**User:** The target is a bacterial nuclear transport factor 2 family protein.

Target sequence: MGAAENKQLIRDMFAELSKGNAQAFLGNMADNVRFTIIGTTKFSGTFNGKPELVNKVLTPLTSQLEGGLTITVDNLIAEGDCVVMQGRGKSTTKAGKSYNNTYCQVFRIANGKVQEITEYLDTELVTAAFGK

Starting nanobody: EVQLVESGGGLVQPGGSLTLSCAASGFTISSALMAWYRQAPGKKRELVAGILNNGDTFYMDSVKGRFTISRDNAKNSVYLQMNSLRAEDTAVYYCARYPDFGGMFNFKFHWGQGTLVTVSS

This is the structural model for those sequences.
Amino acid sequence: MGAAENKQLIRDMFAELSKGNAQAFLGNMADNVRFTIIGTTKFSGTFNGKPELVNKVLTPLTSQLEGGLTITVDNLIAEGDCVVMQGRGKSTTKAGKSYNNTYCQVFRIANGKVQEITEYLDTELVTAAFGK
Amino acid sequence: EVQLVESGGGLVQPGGSLTLSCAASGFTISSALMAWYRQAPGKKRELVAGILNNGDTFYMDSVKGRFTISRDNAKNSVYLQMNSLRAEDTAVYYCARYPDFGGMFNFKFHWGQGTLVTVSS
């Protein structure tokens, strides 16, 4: 797929997410997707495959949030097989704290599926919201 | 009110098979990410298999080729077919409805009470 088609895939994925279809993330990923979250927070690391991503990131994160996580996409930049999303999150923890991170996510796409994701974010905010 | 009721657990010898069932009420399972989790003694609860609203499935590596998640929309039920069972599969198995990540209306995990699977000679 070309850069324009890759960009559209990511745009559509986030459009579905904004409608509450969170499964659009997993459905657009390859089974062996590699997901990296930068830093040394409790959520940071490289996770291989959908089960590891769900067990080590999505389940722990969603278990600590109240009322959902909304992502606003500010910008999409595409070149080659990569798409960059710049965006903002809005959420509240179960302890009542705001968790409104800022994201830069780099997606690598092949065969119509996301193969790799690297997530850059405010790691200090992660630790402040969720502890070590 | 969302409710999940698991059944089908029991004692089985290594190499044997079991089918776990999860009857759901209070929501339509085809609209949700449904999953089976398990918790072995002294370990954290971990995902075993999931099925997305579009029907796509995914499995932890240690169960691929041995376990199959499926659903029956008419019965509003989710199943886990477990074949070639091993001692390390011994755990309490939980049916789960995953929260709507990014949605405002259903943001809570829902769990069943669990069903015990013991694999022992």
């Amino acid at each position: 797929m070309g850069a324009a088609e890759n960009k559209q895939l990511i745009r559509d994925m986030f459009a579905e997410l904004s409608k509450g279809n969170a499964q659009a993330f997993l459905g657009n990923m390859a089974d062996n997707v590699r997901f990296t979250i930068i830093g040394t927070t409790k959520f940071s690391g490289t996770f291989n495959g959908k089960p590891e991503l769900v067990n080590k990131v999505l389940t722990p994160l969603t278990s600590q949030l109240e009322g959902g996580l909304t992502i606003t996409v500010d910008n999409l930049i595409a070149e080659g097989d990569c798409v960059v999303m710049q965006g903002r999150g809005k959420s509240t923890t179960k302890a009542g704290k705001s968790y409104n991170n800022t994201y830069c996510q780099v997606f690598r796409i092949a065969n119509g599926k996301v193969q790799e994701i690297t997530e850059y974010l405010d790691t200090e905010l992660v630790t402040a919201a969720f502890g070590k | 009110e969302v409710q999940l009721v698991e059944s089908g657990g029991g004692l089985v010898q290594p190499g044997g098979s079991l089918t776990l069932s999860c009857a759901a009420s209070g929501f339509t399972i085809s609209s949700a990410l449904m999953a089976w989790y398990r918790q072995a003694p002294g370990k954290k609860r971990e995902l075993v298999a999931g099925i997305l609203n579009n029907g796509d499935t995914f499995y932890m590596d240690s169960v691929k080729g041995r376990f199959t998640i499926s659903r029956d929309n008419a019965k509003n039920s989710v199943y886990l077919q477990m074949n070639s069972l091993r001692a390390e599969d011994t755990a309490v198995y939980y049916c789960a409805r995953y929260p709507d990540f990014g949605g405002m209306f259903n943001f809570k995990f829902h769990w069943g009470q669990g069903t015990l699977v013991t694999v022992s000679s």

**Assistant:** All structures and binding effects here are computed rather than measured.

**User:** Suppose the binder gets serine in place of Asn53 and arginine in place of Lys108. What happens to binding?

**Assistant:** Asn53, in CDR2, hydrogen-bonds to target Asn21 and Gln23; Lys108, in CDR3, has no lasting contact. Predicted binding stays put, so the starting design remains the incumbent. Serine bonds only to Gln23 and arginine stays free, but a new salt bridge from binder Asp56 to target Lys113 may compensate.

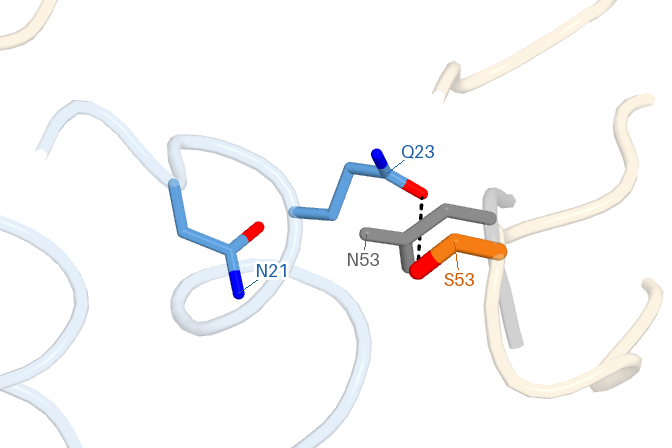
Serine in place of Asn53, with the old side chain gray, the new one orange, and target Asn21 and Gln23 blue. In every panel, a dashed line is a polar contact in that particular model; the description keeps to bonds found in a majority of the models.

**User:** I only have budget for improvements. Does valine in place of Phe58, with tyrosine in place of Phe107, qualify?

**Assistant:** Phe58, in CDR2, rests against target Lys50, Pro51 and Val54; Phe107, in CDR3, covers target Leu65 through Gly68. It doesn't qualify; predicted binding drops sharply. No reliable pose emerges, though valine may be too small to replace the ring's packing.

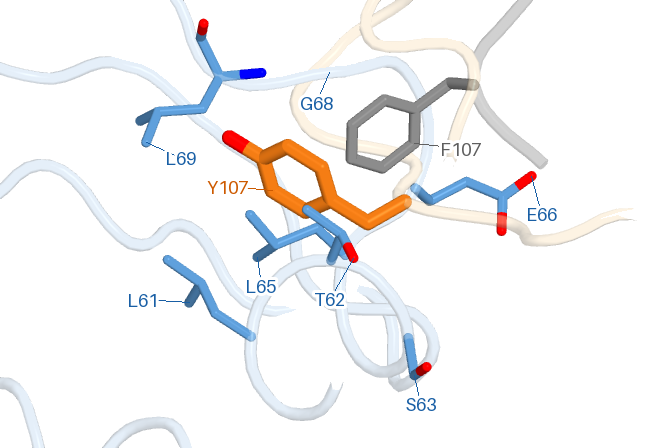
Tyrosine in place of Phe107, overlaid on the earlier pose near target Leu65, Glu66 and Gly68.

**User:** Is asparagine in place of Leu33, with lysine in place of Tyr59, an improvement or a regression?

**Assistant:** Leu33, in CDR1, meets target Gln23 through packing and a backbone hydrogen bond; Tyr59, in CDR2, grazes target Pro51. A large predicted regression. The binder's placement is uncertain, and either swap could be responsible.

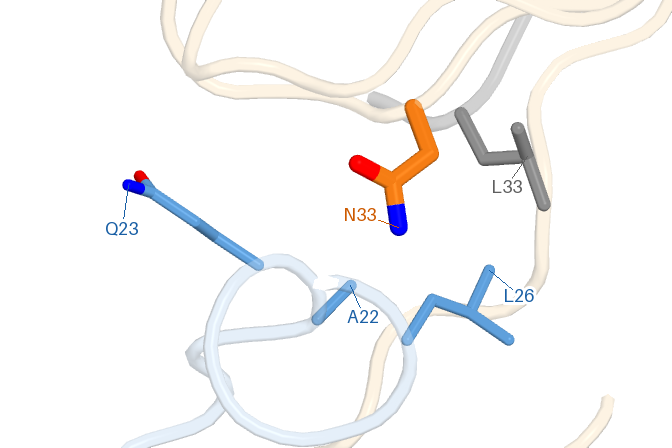
Asparagine in place of Leu33, beside target Ala22, Gln23 and Leu26.

**User:** Quick check on valine in place of Phe58 plus tryptophan in place of Phe107: gain, loss, or wash?

**Assistant:** The original rings cover the target's Pro51 patch and its Leu65 to Gly68 stretch. A heavy predicted loss, with no dependable pose. Valine is the shared suspect in both variants at these positions, but it is never tested alone.

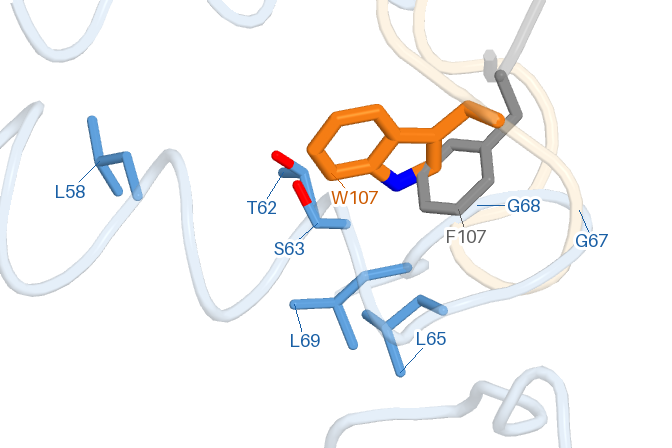
Tryptophan in place of Phe107, overlaid on the earlier pose near target Leu65, Gly67 and Gly68.

**User:** Claim: valine in place of Leu33, with leucine in place of Asp100, beats the incumbent. Agree or disagree?

**Assistant:** Leu33 leans on target Gln23, while Asp100, in CDR3, skims target Gly20 and Ala22. Disagree; it is predicted to bind worse. The pose is unresolved, although both setbacks involving Leu33 fit a preference for leucine's longer nonpolar side chain.

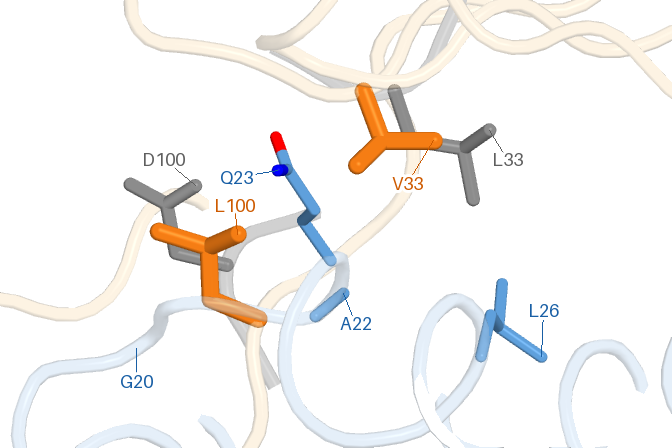
Leucine in place of Asp100 and valine in place of Leu33, near target Gly20, Ala22, Gln23 and Leu26.

**User:** What happens with proline in place of Tyr98 and glutamine in place of Phe101?

**Assistant:** Both are in CDR3. Tyr98 lies against target Val54, Leu58 and Thr59, hydrogen-bonding to the last two; Phe101 contacts target Leu17, Ala22 and Thr62. Predicted binding decreases steeply. There is no trustworthy pose, but proline's rigid backbone could distort the base of the loop.

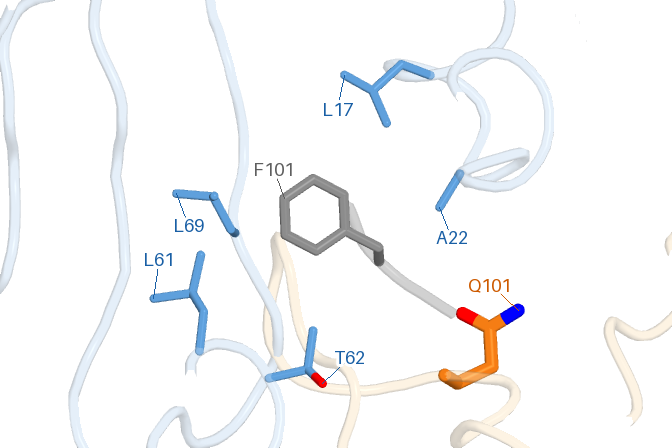
Glutamine in place of Phe101, overlaid on the earlier pose near target Leu17, Ala22 and Thr62.

**User:** Does leucine in place of Tyr98, with lysine in place of Met104, earn a place in my budget?

**Assistant:** Tyr98 hydrogen-bonds to the target helix at Leu58 and Thr59; Met104, in CDR3, has no stable partner. It does; predicted binding rises greatly, making this the incumbent. Leu98 merely brushes target Val54, while Lys104 bonds to the backbone of target Ser18 and rests on Gly20. Binder Phe101 gains target Val54, and binder Lys64 pairs with target Asp31. Several hydrogen bonds disappear, so better seating of the loop may outweigh them, though neither swap can take sole credit.

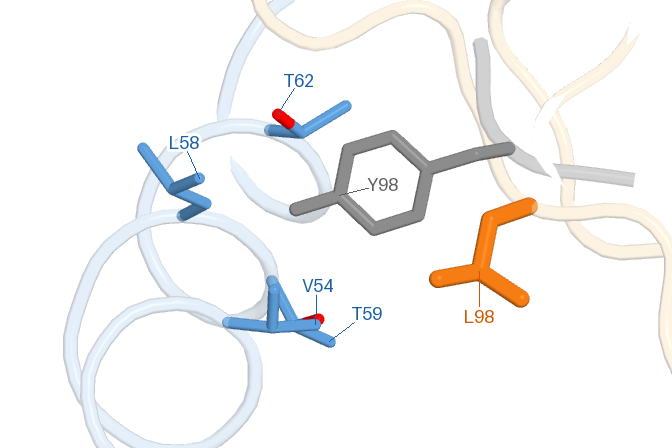
Leucine in place of Tyr98, beside target Val54, Leu58, Thr59 and Thr62.

**User:** Serine in place of Asn53 with leucine in place of Phe101: improvement or regression over this incumbent?

**Assistant:** Asn53 bonds to target Asn21 and Gln23; Phe101 now spans target Val54, Leu58, Thr59 and Thr62. A severe predicted regression. Of those partners, serine keeps only Gln23 and leucine only Leu58, and binder Lys64 loses its salt bridge. Since serine was tolerated earlier, reduced packing at 101 plausibly contributes.

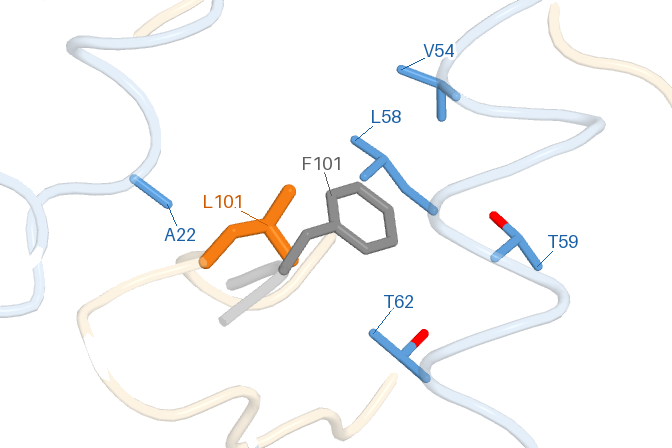
Leucine in place of Phe101, near target Val54, Leu58, Thr59 and Thr62.

**User:** Tyrosine in place of Ala32 plus serine in place of Asn53: gain, loss, or wash?

**Assistant:** Ala32, in CDR1, just reaches target Gln23, which Asn53 holds along with Asn21. A large computed loss. Tyrosine adds bulk without closer contact, serine drops target Asn21, and binder Lys64 again loses its bridge. Serine may cost more in this incumbent than in the starting design.

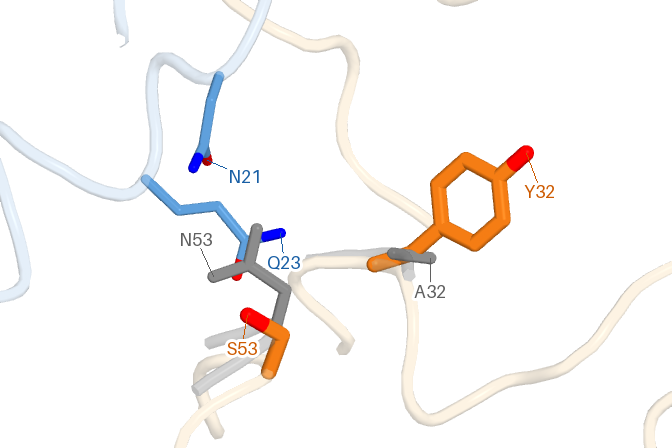
Serine in place of Asn53 and tyrosine in place of Ala32, beside target Asn21 and Gln23.

**User:** Claim: proline in place of Asp100, with glutamine in place of Phe101, binds better. Agree?

**Assistant:** Asp100 lightly touches target Ala22 and Gln23, and Phe101 lies along the target's Val54 to Thr62 stretch. Agree, it is predicted to bind better and becomes the incumbent. The pose shifts: Pro100 makes no persistent contact, Gln101 settles on target Gly20, binder Phe58 reaches target Leu26, and binder Lys104 reaches target Gly68, while some polar contacts vanish. Glutamine fared badly alongside proline at 98, so its value probably depends on the surrounding loop's shape.

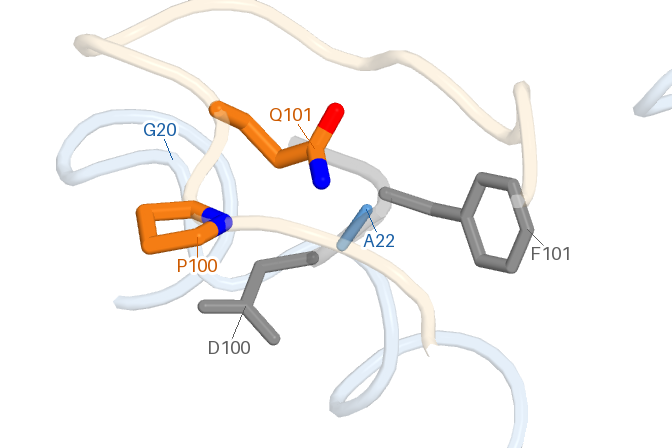
Glutamine in place of Phe101 and proline in place of Asp100 near target Gly20 and Ala22, with the old binder overlaid on the new pose.

**User:** What happens if I introduce asparagine in place of Pro100 and aspartate in place of Asn106?

**Assistant:** Pro100 has no regular partner; Asn106, also in CDR3, hydrogen-bonds to target Thr62 and sits against Gly68. Modelled binding decreases greatly. In a shifted pose, Asn100 grazes target Gly20, Asp106 disengages, and binder Asp56 loses its bridge to target Lys113. Aspartate adds charge and lacks asparagine's side-chain hydrogen donor, which may suit this uncharged spot poorly.

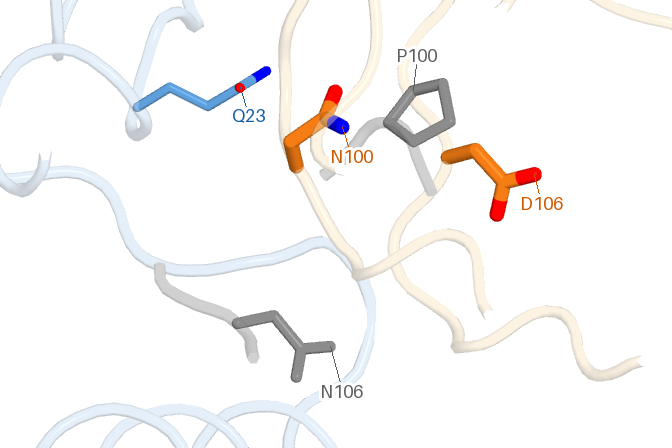
Aspartate in place of Asn106 and asparagine in place of Pro100, with target Gln23 and the old binder overlaid on the new pose.

**User:** Does arginine in place of Pro99, with leucine in place of Gln101, qualify for the budget?

**Assistant:** Pro99, in CDR3, now has no consistent contact, and Gln101 rests on target Gly20. It doesn't; expected binding falls a long way. Arginine finds no partner and leucine hardly reaches Gly20. Binder Leu52 and Phe58 lose target Leu26, and binder Phe105 loses target Thr62, suggesting the replaced residues help position others.

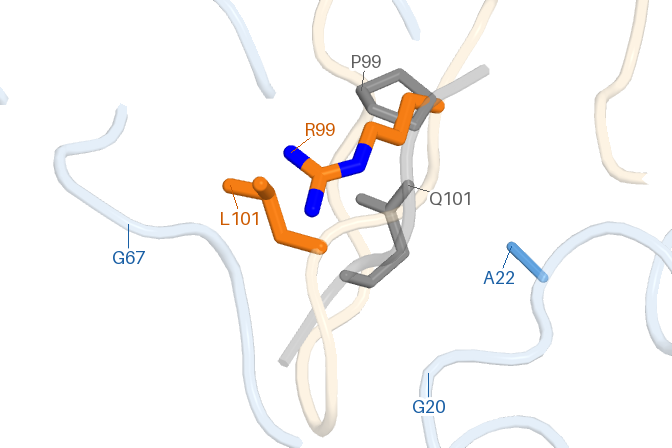
Leucine in place of Gln101 and arginine in place of Pro99, near target Gly20, Ala22 and Gly67.

**User:** Is leucine in place of Gln101, with aspartate in place of Asn106, an improvement or a regression?

**Assistant:** Gln101 meets target Gly20, while Asn106 engages target Thr62 and Gly68. A major predicted regression, without a credible pose to explain it. Each swap has appeared in another weakened variant, so either could contribute.

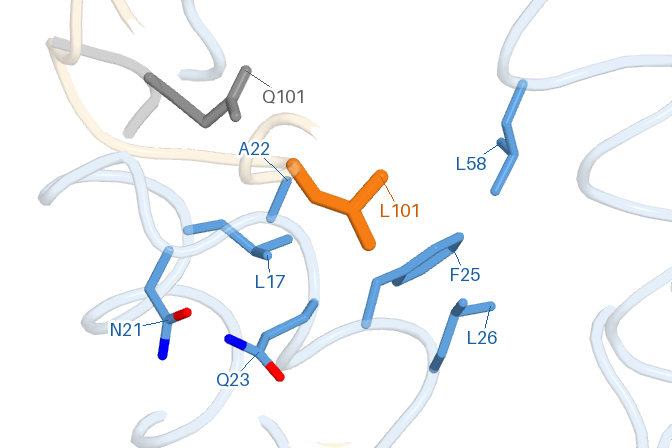
Leucine in place of Gln101, overlaid on the earlier pose near target Ala22, Phe25 and Leu58.

**User:** And isoleucine in place of Gln101, again with aspartate in place of Asn106: gain, loss, or wash?

**Assistant:** The same contacts with target Gly20, Thr62 and Gly68 are involved. A steep predicted loss. The pose is again unclear, and a differently branched nonpolar side chain offers no rescue alongside aspartate.

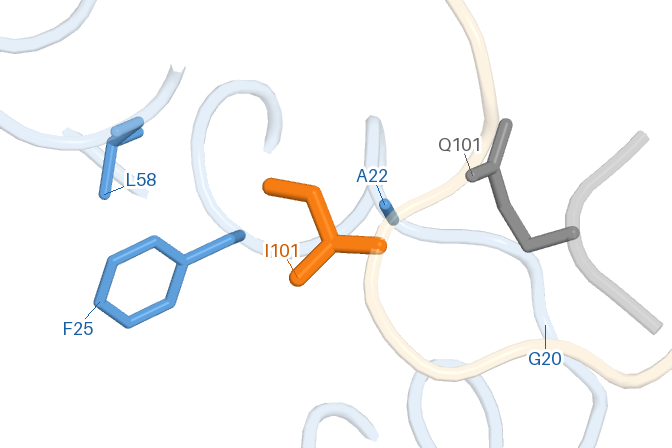
Isoleucine in place of Gln101, overlaid on the earlier pose near target Gly20, Ala22, Phe25 and Leu58.

**User:** Claim: aspartate in place of Asn106, with arginine in place of Lys108, beats the incumbent. Agree or disagree?

**Assistant:** Asn106 holds target Thr62 and Gly68; binder Lys108 sits near the similarly charged target Lys94. Disagree; it is predicted to bind far worse. Neither new residue keeps a contact, the pose moves, and binder Phe105 loses target Leu17. Arginine was tolerated earlier, whereas every variant carrying Asp106 suffers, making aspartate the likelier cause.

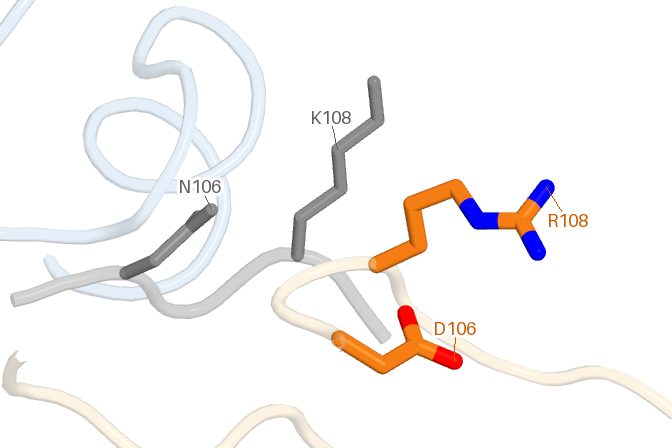
Aspartate in place of Asn106 and arginine in place of Lys108, with the old binder overlaid on the new pose and no target residue close enough to draw.

**User:** Which design comes out best, and what does this target want?

**Assistant:** The best carries leucine in place of Tyr98, proline in place of Asp100, glutamine in place of Phe101 and lysine in place of Met104. It is predicted to bind far better than the start, with a confidently modelled interface.

Final sequence: EVQLVESGGGLVQPGGSLTLSCAASGFTISSALMAWYRQAPGKKRELVAGILNNGDTFYMDSVKGRFTISRDNAKNSVYLQMNSLRAEDTAVYYCARLPPQGGKFNFKFHWGQGTLVTVSS

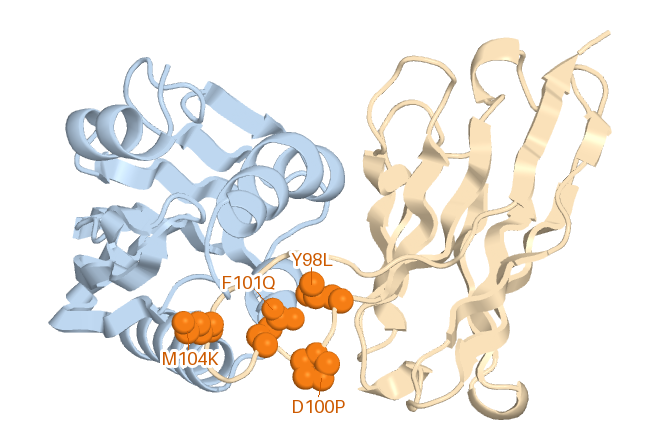
The whole final complex, with the target pale blue, the binder pale orange, and side chains that differ from the start as orange spheres.

The predictions favor aromatic CDR3 side chains against the target's nonpolar helical surface. Binder Phe105 nestles among target Leu17, Ala22, Phe25, Leu58, Thr62, Leu69 and Ile71, pairing backbones with Leu69, while binder Phe107 covers target Ala22, Leu26, Val54 and Leu58. Around them, the binder's nonpolar Leu33, Leu47, Leu52 and Phe58 cover target Gln23, Leu26 and Pro51.

They also favor neutral amides on the binder: Asn53 at target Gln23, Gln101 at target Gly20 and especially Asn106 at target Thr62. Binder Asp56 supplies a negative charge for target Lys113, and binder Lys104 lies along target Gly67 and Gly68. The binder's Leu98, Pro99 and Pro100 probably shape the loop.

They disfavor aspartate at binder position 106, valine at 58, leucine or isoleucine at 101, proline at 98, and replacing Leu33 or Pro99. Because the swaps all come in pairs, each of these individual preferences remains an inference.